A minibinder on the helical face of an E. coli methyltransferase

The surface this binder covers is mostly the exposed side of a helix, where leucines and a phenylalanine sit among charged and polar side chains. It belongs to the ubiquinone biosynthesis O-methyltransferase of Escherichia coli.

The target sequence: MNAEKSPVNHNVDHEEIAKFEAVASRWWDLEGEFKPLHRINPLRLGYIAERAGGLFGKKVLDVGCGGGILAESMAREGATVTGLDMGFEPLQVAKLHALESGIQVDYVQETVEEHAAKHAGQYDVVTCMEMLEHVPDPQSVVRACAQLVKPGGDVFFSTLNRNGKSWLMAVVGAEYILRMVPKGTHDVKKFIKPAELLGWVDQTSLKERHITGLHYNPITNTFKLGPGVDVNYMLHTQNK

The starting minibinder, 64 residues long: SMTKEEQIIEVSENLEELYEEKGKDDEEYRLEILNLLYRLMILASKNGFDKAYEVAKRIYDRIR

A model of the two together, with the target as the first chain:
């Protein structure tokens, strides 16, 4: 029986999904192709937890969860987490890793729009990290996130600005960059500027609360959050 | 909600599907699928999940 929901997934870039599927088995190699995501994950988790007032006991949706790096870390904080991704293969890796680590995450293959049709208003927190630049209609994703979160709940977005992918690759190193992403994911023609995202947010019930950038200190070889959103950003919104 | 054993069986069968779709013609991909199946066999064995172990092993042996 075919469980795939292909014709109903109009807001999906199938070519981009296939590229992520080609590298799915390496998601959790801390020294492998996804090392940059593992390096920045504590900052992302800390920001989400702080801005949301803690994650313990909260129902959380991670949109575009990939191999489960953020989703598992939020579950470790005591959240009940659902991870959502269209990539069939990355979800198998995420499921396997959760079983190995003893962390429970509910992984589901469907679009955020399909999920919103079934689960409107059910989540305390929705995260949508590095996902908007991979879909044909990112505004539809923003609307779906707004539909999924409870009144008073929190929605977090992150995306790379024009040079963010190149900047992140330079910080990690050339050898790692050559293996981090599939061919074609270096395509930067899907830039989402802060003003564009805020414009889409303004068309929903979500209200901007805070925005921050990710910064690298080459002297200490460390990352931190702070002002300046020219390369990348993370946006905290809250539902009315 | 699925038990842990049922989840191992599901992931094993999904990996078989991925092999049939892509792994038959891509040796690196086939080896990655085999690595994931081997990890599932270990997990099933550690937990005494005999049915899950046999499912993962059958698929592993067919693909290798």
């Amino acid at each position: 029986m075919n469980a795939e929901k292909s014709p109903v997934n109009h807001n999906v870039d199938h070519e981009e999904i296939a590229k992520f599927e080609a590298v799915a088995s390496r998601w959790w190699d801390l020294e492998g192709e996804f090392k940059p995501l593992h390096r920045i994950n504590p900052l992302r988790l800390g920001y989400i937890a702080e801005r949301a007032g803690g994650l313990f006991g909260k129902k959380v949706l991670d949109v575009g969860c990939g191999g489960g790096i953020l989703a598992e870390s939020m579950a470790r904080e005591g959240a009940t987490v659902t991870g959502l991704d269209m990539g069939f293969e990355p979800l198998q890796v995420a499921k396997l890793h959760a079983l190995e680590s003893g962390i429970q995450v509910d992984y589901v293959q469907e679009t955020v729009e399909e999920h919103a049709a079934k689960h409107a208003g059910q989540y305390d927190v929705v995260t949508c990290m590095e996902m908007l630049e991979h879909v044909p209609d990112p505004q539809s994703v923003v609307r779906a996130c707004a539909q999924l979160v409870k009144p008073g709940g929190d929605v977090f977005f992150s995306t790379l600005n024009r040079n963010g992918k190149s900047w992140l690759m330079a910080v990690v190193g050339a050898e790692y960059i050559l293996r981090m992403v599939p061919k074609g994911t270096h395509d930067v023609k899907k830039f989402i500027k802060p003003a564009e995202l805020l414009g889409w947010v303004d068309q929903t019930s979500l209200k901007e609360r805070h925005i921050t950038g990710l910064h690298y200190n080459p002297i200490t070889n460390t990352f931190k959050l702070g002002p300046g959103v020219d390369v990348n950003y993370m946006l905290h919104t809250q539902n009315k | 909600s699925m038990t842990k054993e049922e989840q191992i069986i599901e992931v094993s069968e999904n990996l078989e599907e991925l092999y049939e779709e892509k792994g038959k013609d891509d040796e690196e991909y086939r080896l990655e699928i085999l690595n994931l199946l081997y990890r599932l066999m270990i997990l099933a064995s550690k937990n005494g999940f005999d049915k899950a172990y046999e499912v993962a092993k059958r698929i592993y042996d067919r693909i290798r």

All structures and outcomes here come from computational prediction, and none is measured.

At the start, the binder's first helix lays Lys4 and Gln7 against target Leu99, Glu10 and Val11 against target Lys95, and Asn14, Glu17 and Leu18 around target Phe88. Its second helix covers target Leu96 with Leu36, Arg39 and Leu40. Each design is built on the reference, meaning the best design so far, and its replacements carry forward only if it becomes the new reference.

Q: True or false: relative to the starting reference, E10L+N14I+L18Y would favor binding.

A: False; it is predicted to disfavor binding heavily. On the binder's first helix, Glu10 forms a salt bridge with target Lys95, Asn14 hydrogen-bonds to target Gln92, and Leu18 rests on target Phe88 and Glu89. Leucine and isoleucine cannot make those polar links, and tyrosine needs more room. The variant has no reliable placement, so these explanations are inferences from the old contacts.

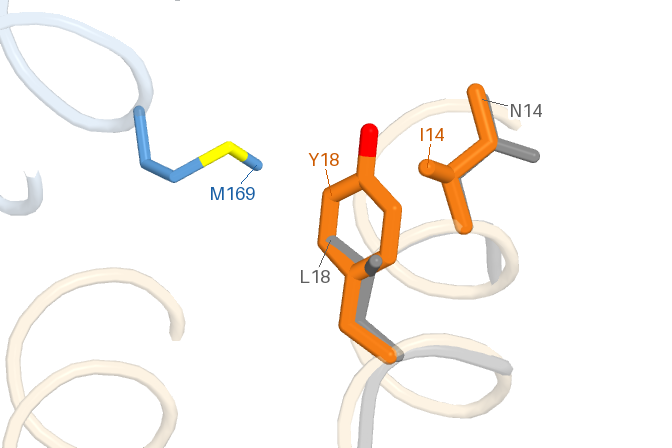
L18Y and N14I near target Met169, with the old binder laid onto the new pose, old side chains in gray, new ones in orange and target residues in blue. These views use one predicted model apiece and draw its polar contacts as dashes; a bond that most other predictions lack is treated as absent in the text.

Q: True or false: with N14I+K22H+Y29W, the binder no longer binds as well as the reference.

A: True, it is predicted to bind far less well. The binder gives up the groups through which Asn14 hydrogen-bonds to target Gln92 and Tyr29, on its second helix, to target Glu89. Binder Lys22 has no steady partner to lose. The missing polar groups may matter, but the new pose is too uncertain to tell.

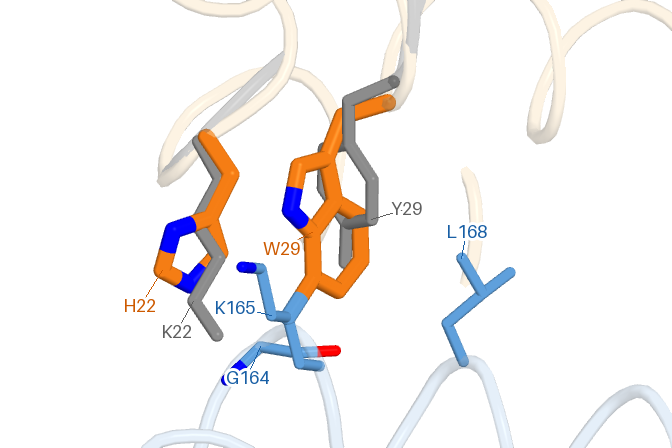
Y29W and K22H with target Gly164, Lys165 and Leu168, the old binder overlaid on the new pose.

Q: Should E17R+L18V be avoided?

A: Yes, predicted binding drops. Binder Glu17 lies against target Phe88, whereas Arg17 finds no lasting contact. The shorter Val18 keeps target Phe88 but no longer reaches Glu89. The binder also shifts, losing salt bridges to target Lys95 and Arg26 and bringing its Lys22 near target Lys183 and its Glu28 near target Glu175. Those like charges plausibly add to the cost.

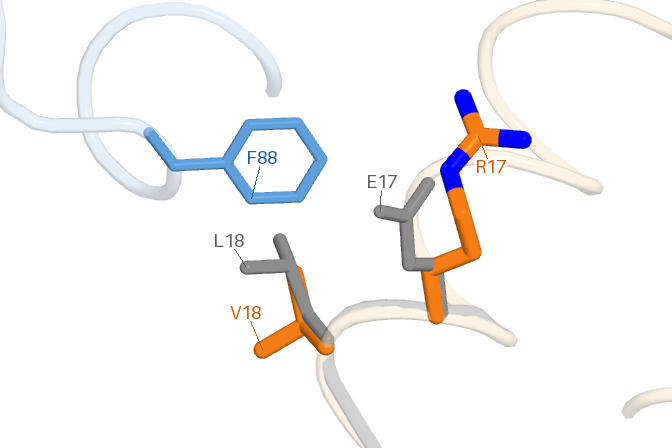
L18V and E17R with target Phe88, the old binder overlaid on the new pose.

Q: Does Q7S+I8W+E17A make this binder stickier to the target?

A: No, it is modelled as much less sticky. Binder Gln7 leans on target Leu99, which binder Ile8 just grazes, and Glu17 meets target Phe88. Serine and alanine probably cover these hydrophobic residues poorly, while tryptophan may crowd the interface. No dependable pose emerges to check this against.

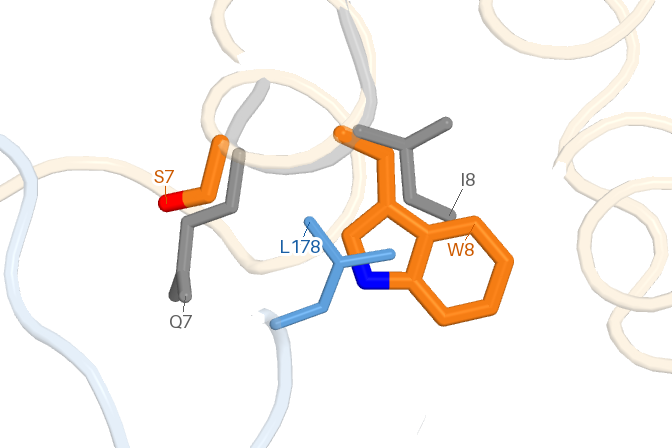
Q7S and I8W with target Leu178, the old binder overlaid on the new pose.

Q: Would N14Y+R39K be a stronger or a weaker candidate for binding?

A: Much weaker, the prediction suggests. Binder Asn14 fits against target Phe88 and Gln92, where tyrosine may be too large. Binder Arg39 lies across target Leu96 and pairs with Glu100; lysine keeps the charge but changes the reach and geometry. With the new pose unresolved, neither replacement can be singled out.

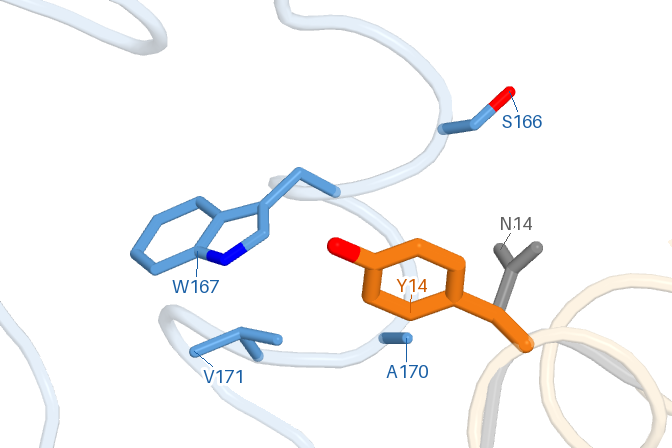
N14Y with target Ser166, Trp167, Ala170 and Val171, the old binder overlaid on the new pose.

Q: Quick question: does V11A+F49Y make the binder bind better?

A: No, computed binding is far worse. Binder Val11 sits against target Lys95, whose long carbon stem is a useful packing surface, and alanine would cover less of it. Binder Phe49, in a loop, has no regular target contact, though replacing it could affect the fold. The variant's position on the target is uncertain.

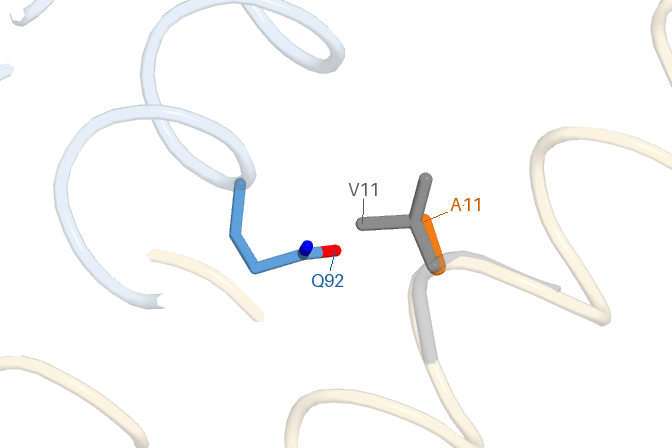
V11A with target Gln92, the old binder overlaid on the new pose.

Q: True or false: relative to the reference, K22Y+E32A would favor binding.

A: False; the prediction strongly disfavors it. Alanine removes the salt bridge from binder Glu32, on the second helix, to target Arg26, while tyrosine puts a ring where binder Lys22 has no settled contact. There is no trustworthy pose to show which matters. The starting design remains the reference.

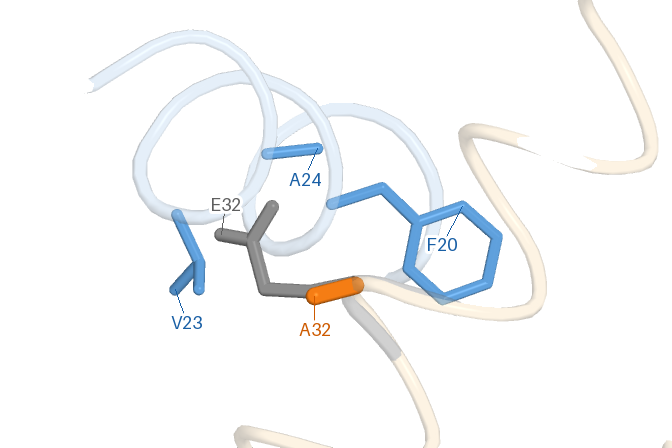
E32A with target Phe20, Val23 and Ala24, the old binder overlaid on the new pose.

Q: True or false: with K22N+L36R, the binder no longer binds as well as the reference.

A: False; it is predicted to bind better, and becomes the reference. Binder Arg36 keeps the leucine's contact with target Leu96 and adds a salt bridge to Glu89, as suits a side chain with a greasy stem and a charged tip. Binder Asn22, like the lysine before it, has no steady partner. Elsewhere, binder Ile8 settles on target Leu99, Leu31 meets target Val23, and Tyr60 hydrogen-bonds to target Glu16. The new bridge is a plausible contributor, but the gain belongs to the pair.

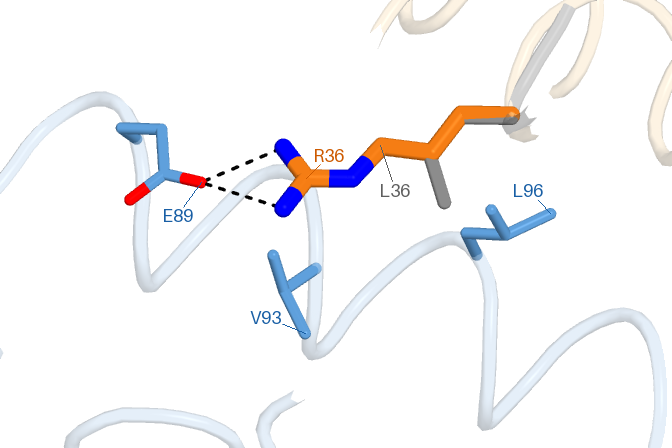
L36R with target Glu89, Val93 and Leu96, the old binder overlaid on the new pose.

Q: Should N14W+S45I be avoided?

A: Yes, predicted binding drops sharply, and no convincing pose remains. Tryptophan replaces the compact amide of binder Asn14 beside target Phe88 and Gln92, whereas binder Ser45 has no stable target contact. Isoleucine, tyrosine and tryptophan at position 14 all accompany large losses. That suggests a need for a small hydrogen-bonding residue, although none is tested alone.

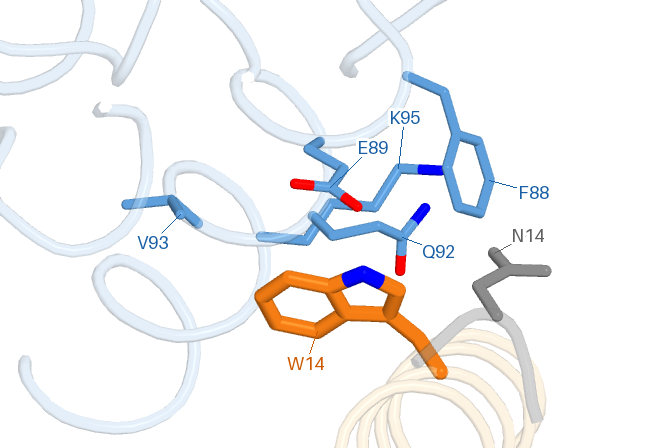
N14W with target Phe88, Glu89, Gln92, Val93 and Lys95.

Q: Does K4R+Y29K+R36L make this binder stickier?

A: No, it is modelled as about equally sticky, so the reference stays. Binder Arg4 keeps the lysine's contact with target Leu99 and adds a hydrogen bond to its backbone. Leu36 still covers target Leu96 but gives up the bridge to Glu89, while binder Lys29 forms one where tyrosine only touched. The positive partner for target Glu89 effectively moves, which may explain the even result.

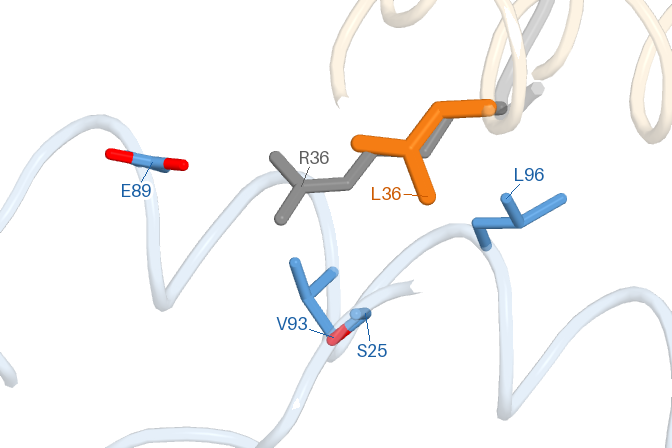
R36L with target Ser25, Glu89, Val93 and Leu96.

Q: Would N35M+Y38I be a stronger or a weaker candidate?

A: Weaker, by the prediction. On the binder's second helix, position 35 trades target Phe20 for Val23 and Trp27, and the smaller Ile38 keeps target Phe20 but loses Ile17. The binder shifts and gains salt bridges to target Glu31 and Glu33. These apparently fail to offset other losses, including binder Leu34 against target Phe20 and the hydrogen bond from Tyr60 to target Glu16.

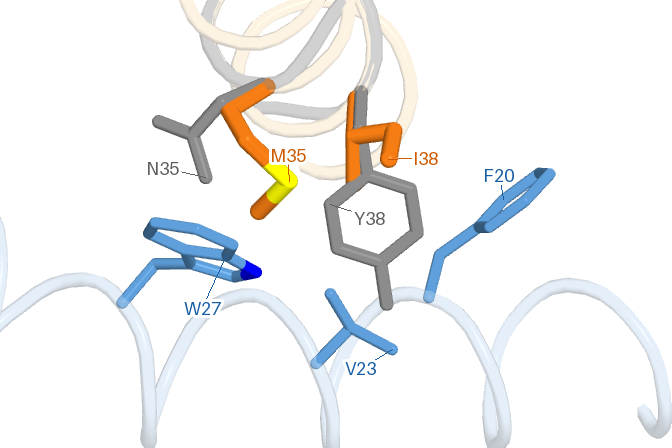
Y38I and N35M with target Phe20, Val23 and Trp27, the old binder overlaid on the new pose.

Q: Quick question: does E32F+R36L make the binder bind better?

A: Yes, computed binding goes up, and this becomes the reference. Binder Glu32 only skims target Ser25 and Arg26 in the outgoing reference, whereas Phe32 lies against Arg26, Glu89 and Val93. A broad ring can cover both the valine and the carbon stems of charged residues, as the earlier alanine could not. Binder Leu36 retains target Leu96, and the added packing seems to outweigh the lost bridge to Glu89.

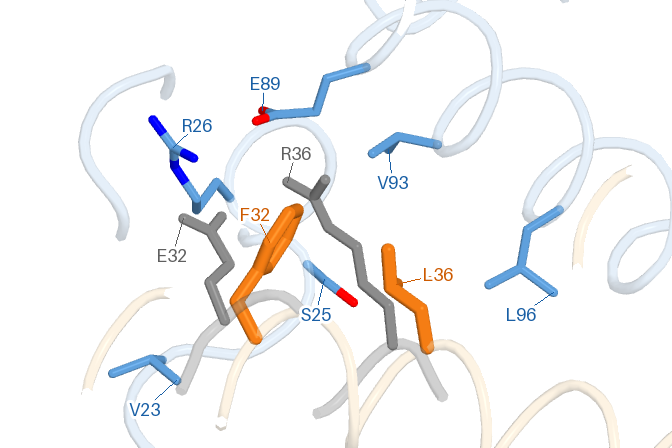
E32F and R36L with target Val23, Ser25, Arg26, Glu89, Val93 and Leu96.

Q: True or false: relative to the reference, K4R+Y29K+K46E+I63V would favor binding.

A: False; predicted binding is essentially unaffected, and the reference stands. Binder Arg4 swaps packing against target Leu99 for a hydrogen bond to its backbone, and Lys29 replaces the tyrosine's hydrogen bond to target Glu89 with a salt bridge. Binder positions 46 and 63 have no lasting target contact before or after. The pose shifts and binder Leu18 leaves target Phe88, so gains and losses may cancel.

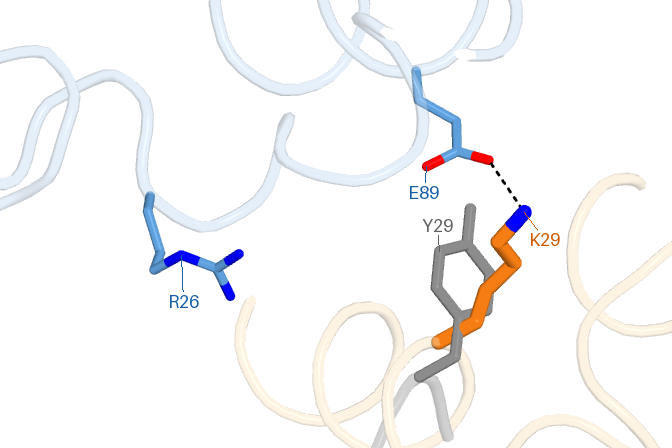
Y29K with target Arg26 and Glu89.

Q: True or false: with K4R+Y29K+L31K+K46E, the binder no longer binds as well as the reference.

A: False; it is predicted to bind slightly better, and takes over as the reference. Binder Arg4 now both touches target Leu99 and bonds to its backbone, and Lys29 again pairs with target Glu89. Binder Lys31 gives up the leucine's contacts with target Lys19, Phe20 and Val23, and Glu46 has no regular partner. As the pose shifts, binder Phe32 moves from target Arg26 to Ser25. The contacts do not clearly explain the small gain.

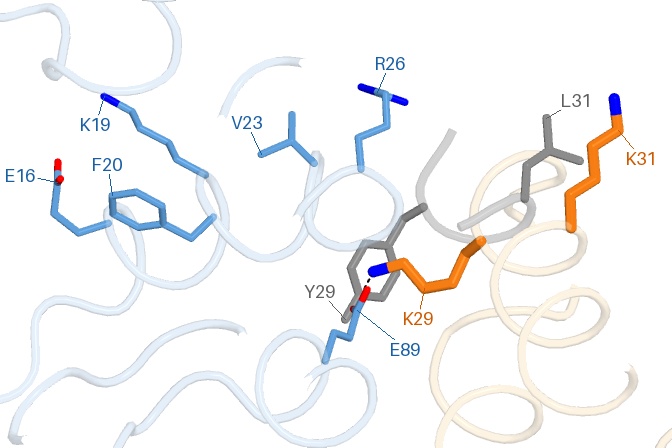
Y29K and L31K with target Glu16, Lys19, Phe20, Val23, Arg26 and Glu89.

Q: Should E17R+N22K+S45D be avoided?

A: No, it boosts predicted binding and becomes the reference. Binder Arg17 rests on target Phe88, which the glutamate now hardly reaches, and arginine's flat, charged end suits an aromatic ring. Lys22 bridges to target Glu21 and Glu89, where asparagine had no partner. Binder position 45 remains without steady contact. Context seems to matter: Arg17 finds no hold when combined with L18V, nor does Lys22 in the starting design.

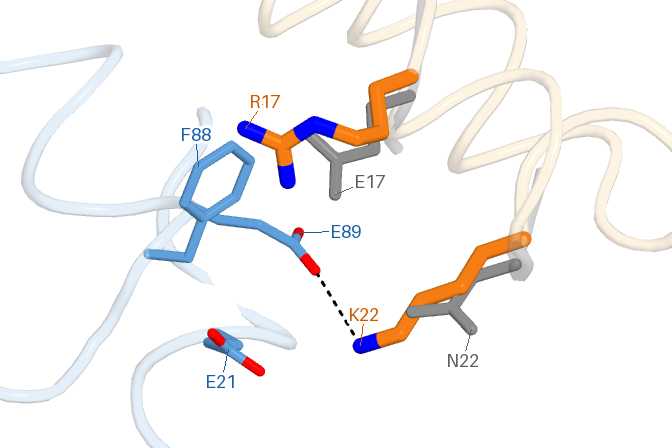
N22K and E17R with target Glu21, Phe88 and Glu89.

Q: Does R4L+L43R make this binder stickier?

A: No, it is modelled as less sticky. Binder Leu4 only brushes target Leu99 and Gln104, losing the arginine's packing and backbone hydrogen bond. On the second helix, Arg43 keeps the leucine's contact with target Leu99 and supplies a backbone bond of its own. Making that bond from the other helix apparently does not compensate.

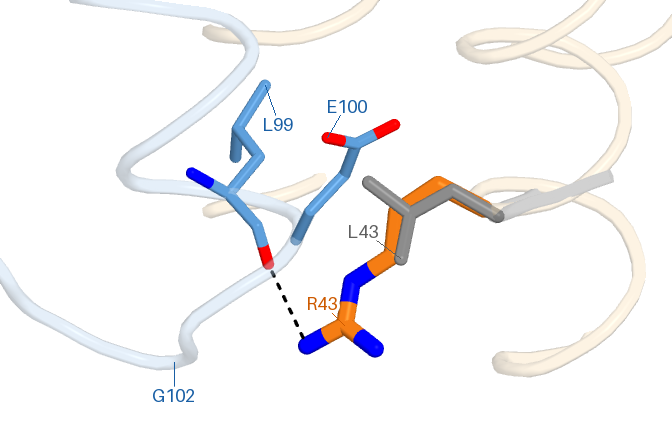
L43R with target Leu99, Glu100 and Gly102.

Q: Would Q7E+F32R be a stronger or a weaker candidate?

A: Far weaker, it seems from the prediction. Binder Glu7 stays on target Leu99 but loses the glutamine's hydrogen bond to Gln104. Binder Arg32 gains a bridge to target Glu89, yet abandons the ring's contacts with Ala24, Ser25 and Val93 and sits near the positive Arg26. The binder shifts, breaking its bridges to target Lys95 and Glu21. Lost packing and charge repulsion may both contribute.

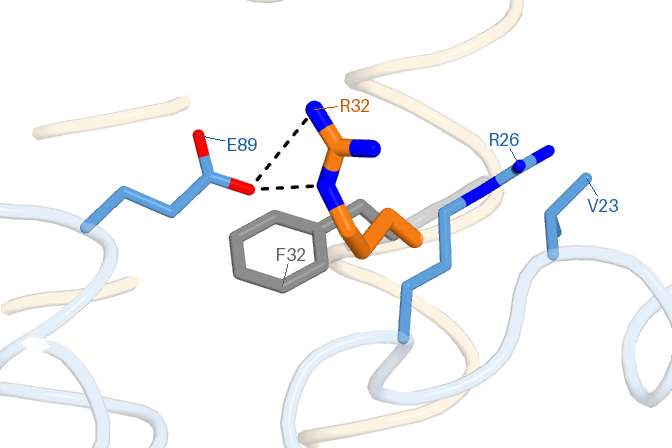
F32R with target Val23, Arg26 and Glu89, the old binder overlaid on the new pose.

Q: Quick question: does I8F+V11T make the binder bind better?

A: No, it is predicted to bind far worse. Binder Ile8 contacts target Leu99, where phenylalanine may be too bulky. Threonine resembles binder Val11 in shape but puts a hydroxyl in place of a methyl group beside target Lys95. The new pose is unreliable, so both explanations are tentative.

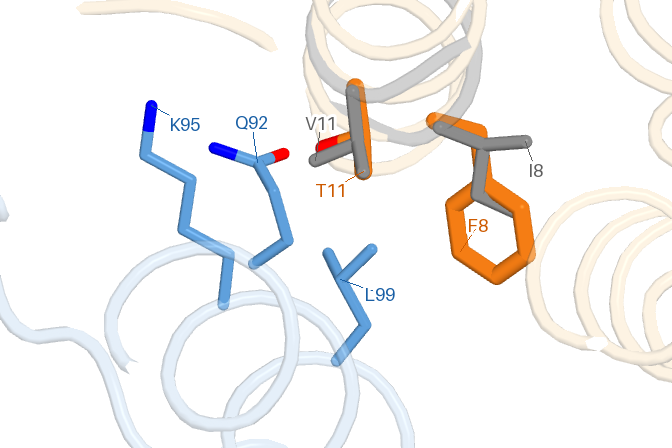
V11T and I8F with target Gln92, Lys95 and Leu99, the old binder overlaid on the new pose.

The best design overall is the reference reached with E17R+N22K+S45D. It is predicted to bind far better than the start, with a confidently modelled interface. Its net change is K4R+E17R+Y29K+L31K+E32F+S45D+K46E, since positions 22 and 36 return to their original residues.

Its sequence: SMTREEQIIEVSENLERLYEEKGKDDEEKRKFILNLLYRLMILADENGFDKAYEVAKRIYDRIR

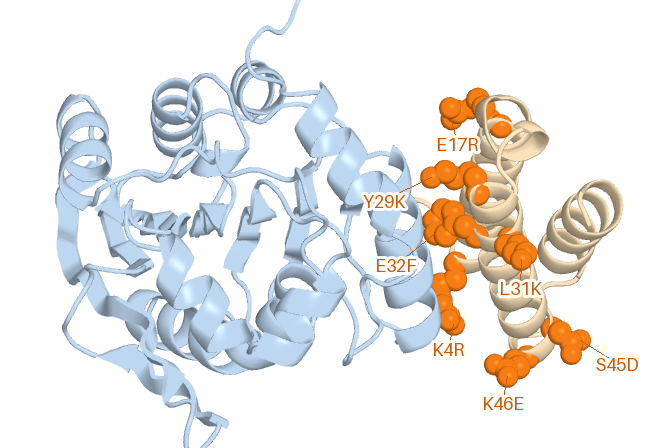
The whole final complex, with the target in pale blue, the binder in pale orange and side chains that differ from the start as orange spheres.

The predictions favor a binder that covers the target's exposed hydrophobic residues. Binder Arg4, Gln7, Ile8 and Leu43 surround target Leu99; binder Leu36, Arg39 and Leu40 cover target Leu96; and binder Arg17 and Leu18 meet target Phe88. An aromatic ring at binder position 32 suits the patch around target Val93, while position 36 accepts leucine or arginine.

Around that packing, they favor matched polar partners: lysines at binder positions 22 and 29 for target Glu89, Glu10 for target Lys95, and Arg39 for target Glu100. Hydrogen bonds come from a compact Asn14 to target Gln92, from Gln7 to target Gln104, and from a long Arg4 to the backbone of target Leu99.

The predictions disfavor designs with bulky or hydrophobic residues at binder position 14, aromatics at 8, a smaller or more polar residue at 11, departures from Gln7 or Leu18, or a positive charge at 32 beside target Arg26. Each of these lessons comes from combined replacements, so it is best treated as a lead to test singly.